The surface that this binder covers is partly helical and partly made of strands and loops. The helices offer arginines and glutamines, well suited to hydrogen bonding, while the strands present a phenylalanine and a tryptophan beside an acidic loop. The target is a CDI immunity protein domain-containing protein from Bacillaceae, and the design is a helical minibinder of 80 residues.

Target sequence: MQNRQDDYQLIIDGFKKSGRTKSFVTAVLARFAVDYDFLKILNGFYNENVLRRDTIGVIYSDEYDEYDEGYFGEDRVLFYFGVDEDWYDILTYDELCEYLQVVCEIYADIHEDKAKEVYEYMDKIKKKYGVM

Starting binder: SKKTEEEKAMEQVLLAAINNGFRMDVIKAVKELFQLLIKKGLSTQEAFDFVAKIVEESKDDEELLKKILDYLIEQLKKAQ

Predicted structure:
Amino acid sequence: MQNRQDDYQLIIDGFKKSGRTKSFVTAVLARFAVDYDFLKILNGFYNENVLRRDTIGVIYSDEYDEYDEGYFGEDRVLFYFGVDEDWYDILTYDELCEYLQVVCEIYADIHEDKAKEVYEYMDKIKKKYGVM
Amino acid sequence: SKKTEEEKAMEQVLLAAINNGFRMDVIKAVKELFQLLIKKGLSTQEAFDFVAKIVEESKDDEELLKKILDYLIEQLKKAQ
Repeated sequence: MQNRQDDYQLIIDGFKKSGRTKSFVTAVLARFAVDYDFLKILNGFYNENVLRRDTIGVIYSDEYDEYDEGYFGEDRVLFYFGVDEDWYDILTYDELCEYLQVVCEIYADIHEDKAKEVYEYMDKIKKKYGVM
Repeated sequence: SKKTEEEKAMEQVLLAAINNGFRMDVIKAVKELFQLLIKKGLSTQEAFDFVAKIVEESKDDEELLKKILDYLIEQLKKAQ
């Protein structure tokens, strides 16, 4: 019996054990892994067009002009969670790969039938950002 | 980098709810209760302790937690 809550907690605990402490990143990624089609999510990270909803989503800074009011720095990825403007964390590409590695490993352990595709996406994303 | 003590405490309470994997309506209710307690005159620490205890004690029963939060929010809005 797959239990959404158990899987969610494994992922959150994995982030804690790895020292990944940006809480809105870990919350968004854990929910992406258990509530959405995670392979489609990973494809979105590769293409820099990730799921966005009113209360959960990912925005790449390259969508903005540097003088736009909402600009948050060059080569940055913003993770938002909730309806409050202050409920977000921002990652560099190196940090993105670090957080994705954690959730991908745990997801692959949970979903062995998808593990090959998960690691293929992880490798592609790392190569895209020069992170090996 | 210059968060008030109130903002830090609210973030801690919300992170506890978020990390337990609660539904968004529950997380929003946690936030609303915290803010109402502050508005009604509780200190940041008092509001934090009250809400954090409710979340921790109810973490295994999200439906019960939602009912408790909704009741308290309603009562605080009716008070005065």

Every structure and every effect on binding described here is computed, not measured.

At the start, the end of the binder's first helix and the following loop form hydrogen bonds involving the backbone: binder I18 with target Y8 and R31, N19 with target Q9, N20 with target Q5, G21 with target R4, and F22 with target R31. Binder L14, I18, M24 and I27 cover the aromatic patch of target F81 and W87, and binder K31 makes a salt bridge with target D84. All mutations are in the binder. Each variant is made from the baseline, the best design so far, which is initially the starting binder.

The binder is first altered by G21W and K31N, and its predicted grip on the target is loosened. In the baseline, loop residue G21 bonds to target R4, and K31 in the second helix pairs with target D84. The variant cannot be placed reliably, so its contacts are unknown. Tryptophan may crowd the turn, and neutral asparagine cannot form a salt bridge; either could be responsible.

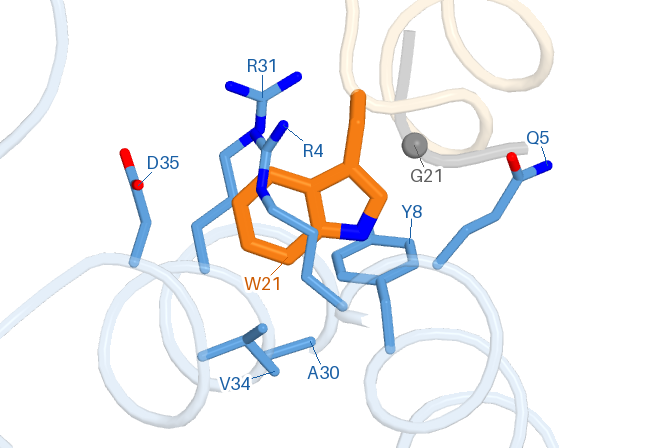
G21W near target R4, Y8 and R31, with the old side chain in gray, the new one in orange and target residues in blue. Throughout, dashed lines are the polar contacts of just the one model drawn; the text goes by what most predictions agree on, which may be fewer bonds.

With G21D and M24W, the modelled association seems to deteriorate. M24, in the second helix, ordinarily rests against target T55, F81 and G82, but no dependable arrangement emerges for this variant. A rigid ring may fit that site poorly, or the turn beside target R4 may suffer from losing its glycine.

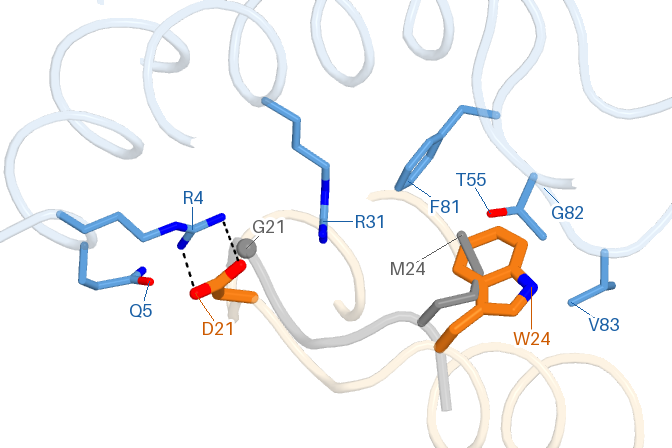
M24W and G21D, with target R4, R31, T55 and F81.

Carrying E11V and K31N, the binder is expected to bind less readily. E11 in the first helix only grazes target F24, whereas K31 supplies the salt bridge to target D84. The variant's position is uncertain. Two setbacks involving K31N suggest that the lysine is useful, although neither isolates it.

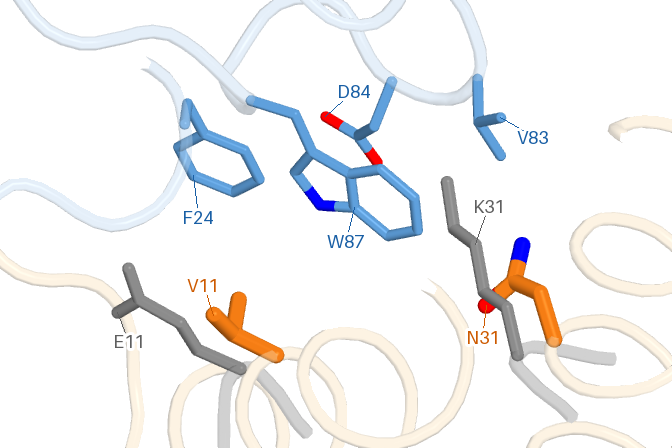
K31N and E11V, with target F24, D84 and W87.

The predicted affinity of the L15F and M24L variant probably sinks below the baseline. Before mutation, L15 in the first helix touches target S23, and M24 lies against target T55, F81 and G82. Both replacements remain hydrophobic, so shape may be the difficulty, but there is no trustworthy complex in which to check.

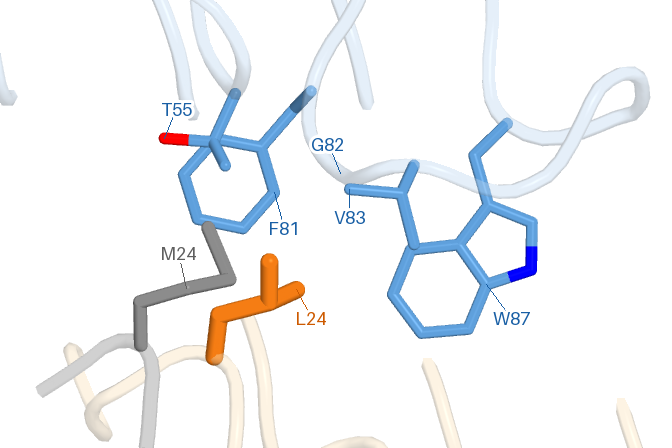
M24L beside target T55, F81 and G82.

Relative to the baseline, the variant with D25N and D60K is predicted to bind better. Position 25 in the second helix and position 60 in a loop make no lasting contact with the target, before or after. Elsewhere, binder R23 comes to lie against target R4 despite their like charges, and L15 leaves target S23. These contacts do not readily explain the gain, though the binder's more positive net charge might contribute. Both mutations enter the baseline.

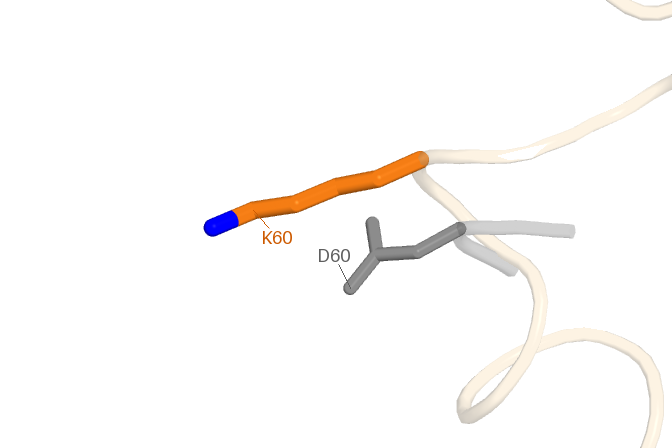
D60K, with no target residue near enough to draw.

The I18D and R23D variant should, by prediction, bind far less tightly than the baseline. I18 normally sets its side chain against target F81 and W87, while loop residue R23 lies along target R4 and forms a salt bridge with target D35. No reliable placement is found after mutation. Plausibly, one aspartate brings charge into a hydrophobic contact and the other turns an attraction into a repulsion.

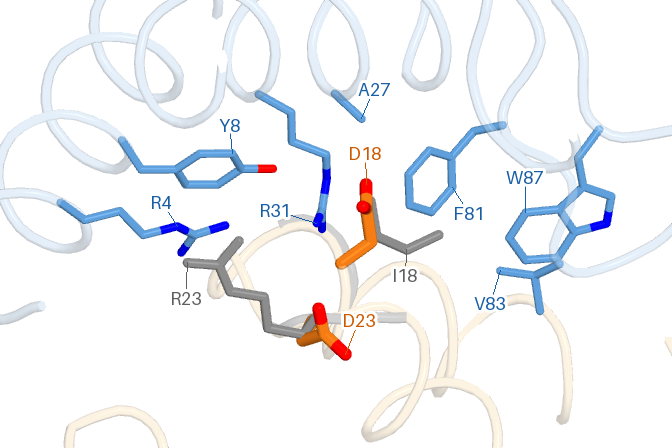
I18D and R23D laid onto the baseline's pose, with target R4, R31, F81 and W87.

The binder is next altered by L14A and N20Y, both in the first helix, and its computed grip is tightened. Alanine still touches target W87, and tyrosine keeps the backbone hydrogen bond to target Q5. The added packing is elsewhere: E11 against target F24, L15 against target S23, and K28 against target V83. A smaller residue at 14 may let the helix settle closer, but the credit cannot be divided between the mutations. Both are carried forward.

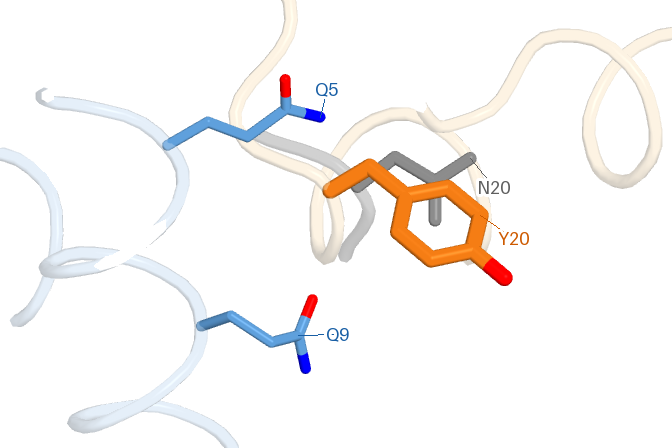
N20Y beside target Q5 and Q9.

With E11D and F22P, the predicted association seems to deteriorate sharply. The shorter D11 keeps target W87 but loses target F24, and its charge sits near target D84 and D86. P22 retains the loop's backbone bond to target R31, yet I18 loses its own bond to that arginine. Repulsion and a stiffened turn are both plausible causes, and new contacts, including a salt bridge from binder K3 to target D86, do not compensate.

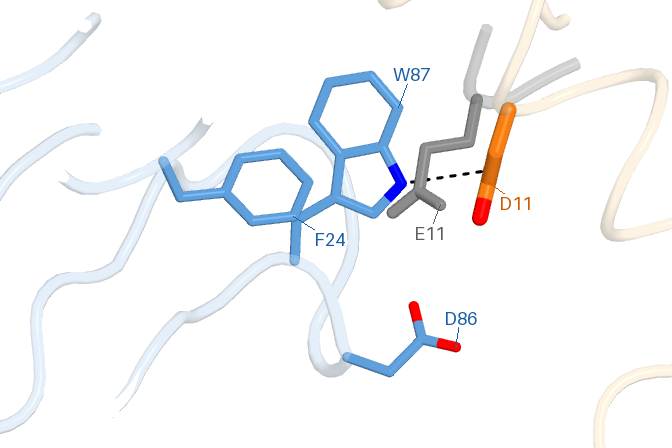
E11D with target F24, D86 and W87.

Given G21Q and K59S, the binder is expected to bind much less readily. Loop residue K59 only brushes target Q5, whereas G21 belongs to the hydrogen-bonded turn at target R4. Suspicion therefore falls on the loss of glycine, although the variant has no well-defined position to confirm it.

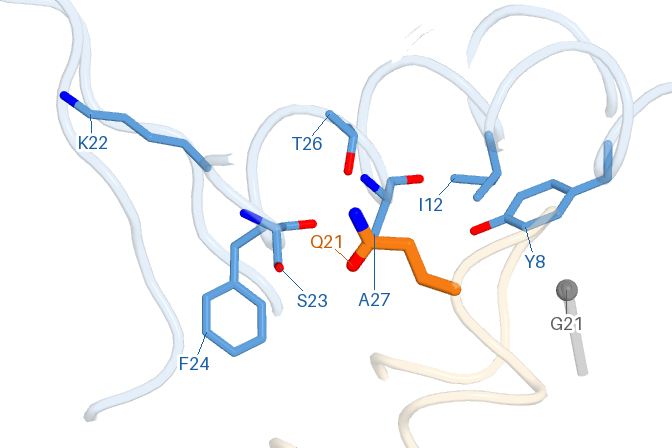
G21Q laid onto the baseline's pose, with target Y8, I12, S23 and F24.

The computed affinity of the A16L and Q35E variant probably rises above the baseline. These positions, in the first and second helices, have no persistent target contact in either form. Binder K31 gains packing against target D84 and W87 while giving up a hydrogen bond to the backbone of target V83. The effect may be indirect, through the seating of the helices, but the contacts leave its cause open. Both mutations join the baseline.

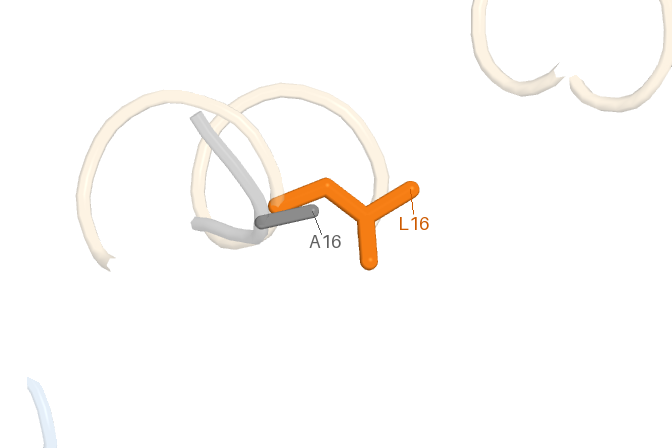
A16L, with no target residue close enough to be shown.

Relative to this baseline, N19M with G21M is predicted to bind far worse. The original residues make backbone hydrogen bonds with target Q9 and R4, and the variant finds no convincing fit. A backbone contact can still depend on the side chain, which needs room and influences the shape of the turn; that may be the trouble here.

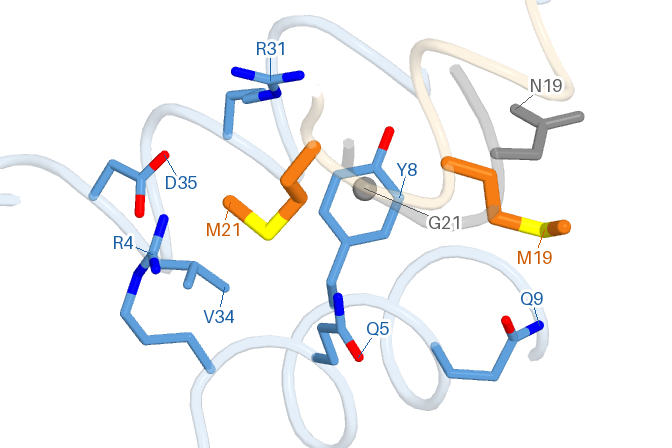
G21M and N19M, with target R4, Y8, Q9 and R31.

The K31L and K59A variant is expected to bind much less tightly than the baseline. Leucine preserves the contact with target W87 but loses both the packing and the salt bridge with target D84. Binder I18 also parts from target W87, and I27 from target V83. A59 gains a backbone hydrogen bond to target Q5, so the lysine at 31 looks the more costly loss, in keeping with the K31N variants.

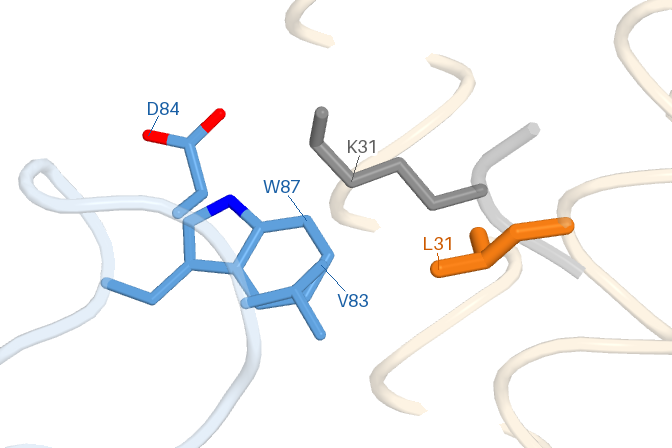
K31L beside target V83, D84 and W87.

The binder is altered by G21S and R23T, and its modelled grip is greatly loosened. Serine hydrogen-bonds to target R4 and touches target Y8, but threonine makes no stable contact, giving up arginine's packing against target R4 and its salt bridge with target D35. The visible loss is thus at 23, although even serine might strain a turn suited to glycine.

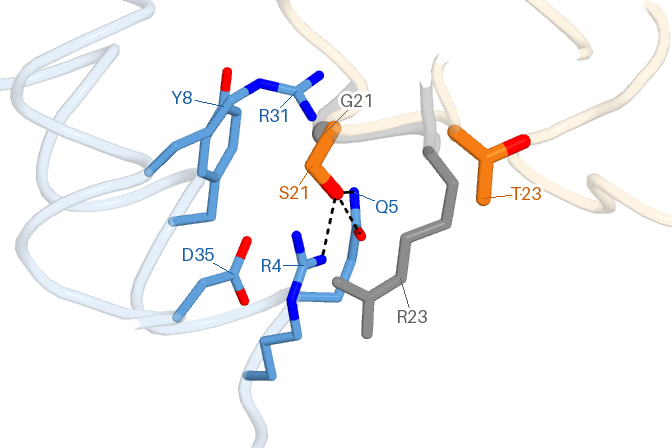
G21S and R23T, with target R4, Y8 and D35.

With I18A and M24E, the computed association seems to deteriorate markedly. Alanine keeps the backbone bond to target R31, but loses the one to target Y8 and no longer reaches target F81 or W87. E24 stays against target T55 while also leaving F81. Uncovering the aromatic patch is a likely explanation.

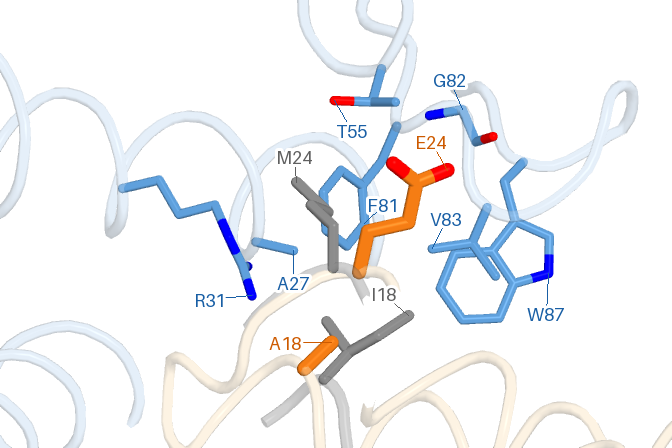
I18A and M24E, with target R31, T55, F81 and W87.

Bearing M24E and D70E, the binder is predicted to bind about as before. E24 loses target F81 but keeps its packing with target T55 and adds a hydrogen bond to it, perhaps an even trade. Position 70, in the fourth helix, has no regular contact either way. Since M24E is tolerated here, I18A probably accounts for most of the previous variant's loss. The baseline stays unchanged.

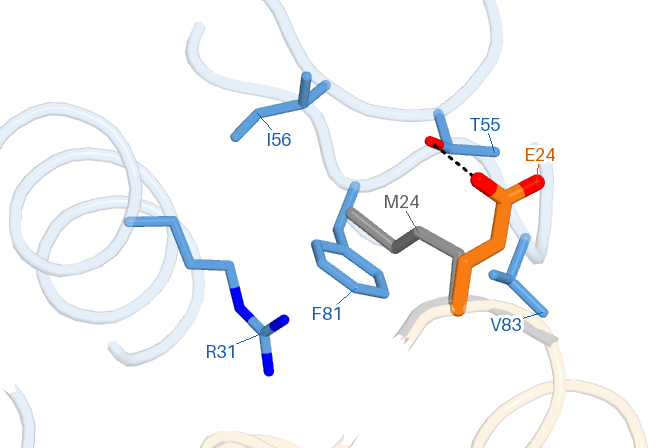
M24E beside target T55, I56 and F81.

The predicted affinity of the N19W and G21D variant probably sinks far below the baseline. The residues bonded to target Q9 and R4 are again replaced, and again the complex is too uncertain to read. Aspartate might seem a natural partner for the target's arginine, yet neither variant containing G21D benefits, suggesting that the geometry of the turn matters more than charge.

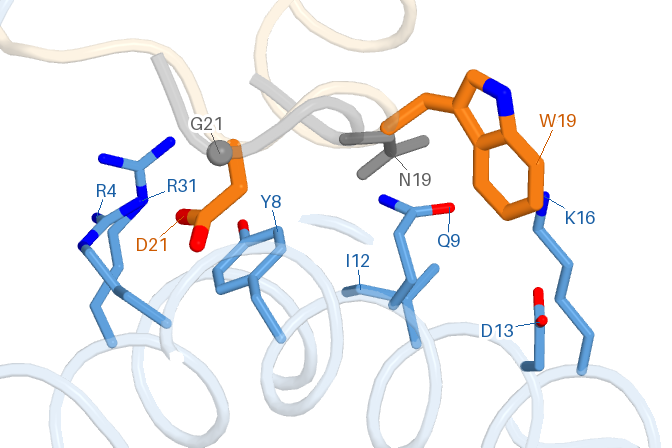
N19W and G21D laid onto the baseline's pose, with target R4, Y8, Q9 and I12.

The A14Y and R23H variant should, as modelled, bind far less tightly than the baseline. Tyrosine extends beyond alanine's contact with target W87 to touch target F24 and G82 and hydrogen-bond to the backbone of target F81. However, I18 loses target W87 and E11 loses target F24, while histidine only skims target R4 and R31 and lacks the salt bridge to target D35. The tyrosine may displace its neighbours, the arginine may be missed, or both.

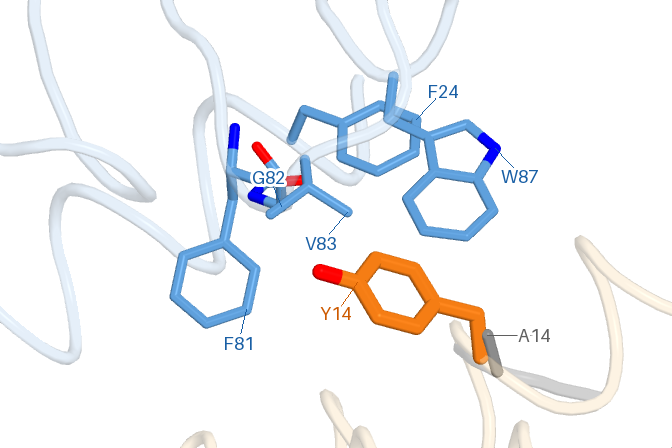
A14Y among target F24, F81, G82 and W87.

The best design overall carries L14A, A16L, N20Y, D25N, Q35E and D60K. It is predicted to bind far better than the starting binder, and its interface is modelled with confidence.

Final binder: SKKTEEEKAMEQVALLAINYGFRMNVIKAVKELFELLIKKGLSTQEAFDFVAKIVEESKKDEELLKKILDYLIEQLKKAQ

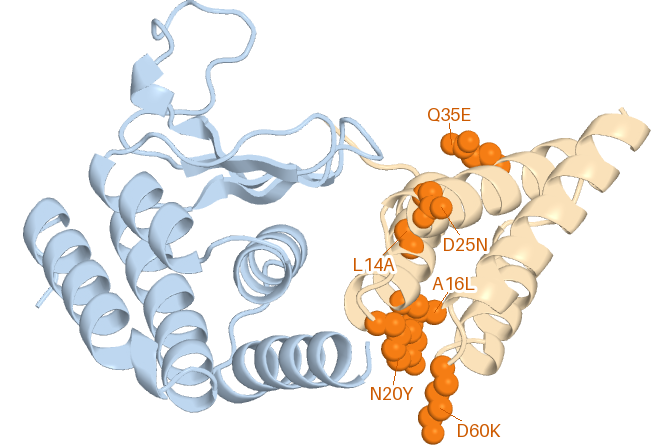
The final complex, with the target in pale blue, the binder in pale orange and the side chains that differ from the start as orange spheres.

For this target, the predictions favor a binder whose residues 18 to 22 make backbone hydrogen bonds with target R4, Q5, Y8, Q9 and R31. Glycine at 21 and asparagine at 19 appear worth keeping, since every variant replacing them fares worse, though always alongside another mutation. Position 20 accepts tyrosine. Over target F81 and W87, the favored arrangement is a substantial hydrophobic side chain at 18, supported by I27 and a small residue at 14. Position 24 can meet target T55 with either methionine or glutamate.

Around that core, the predictions favor long, positive side chains: arginine at 23 for target D35, and lysine at 31 for target D84. They argue against crowding or stiffening the turn, shrinking or charging position 18, giving up either salt bridge, and bringing the acid at 11 closer to target D84 and D86. Positions outside the interface also deserve attention, because the predicted gains come from variants that change such positions or preserve the contacts of the residues they replace.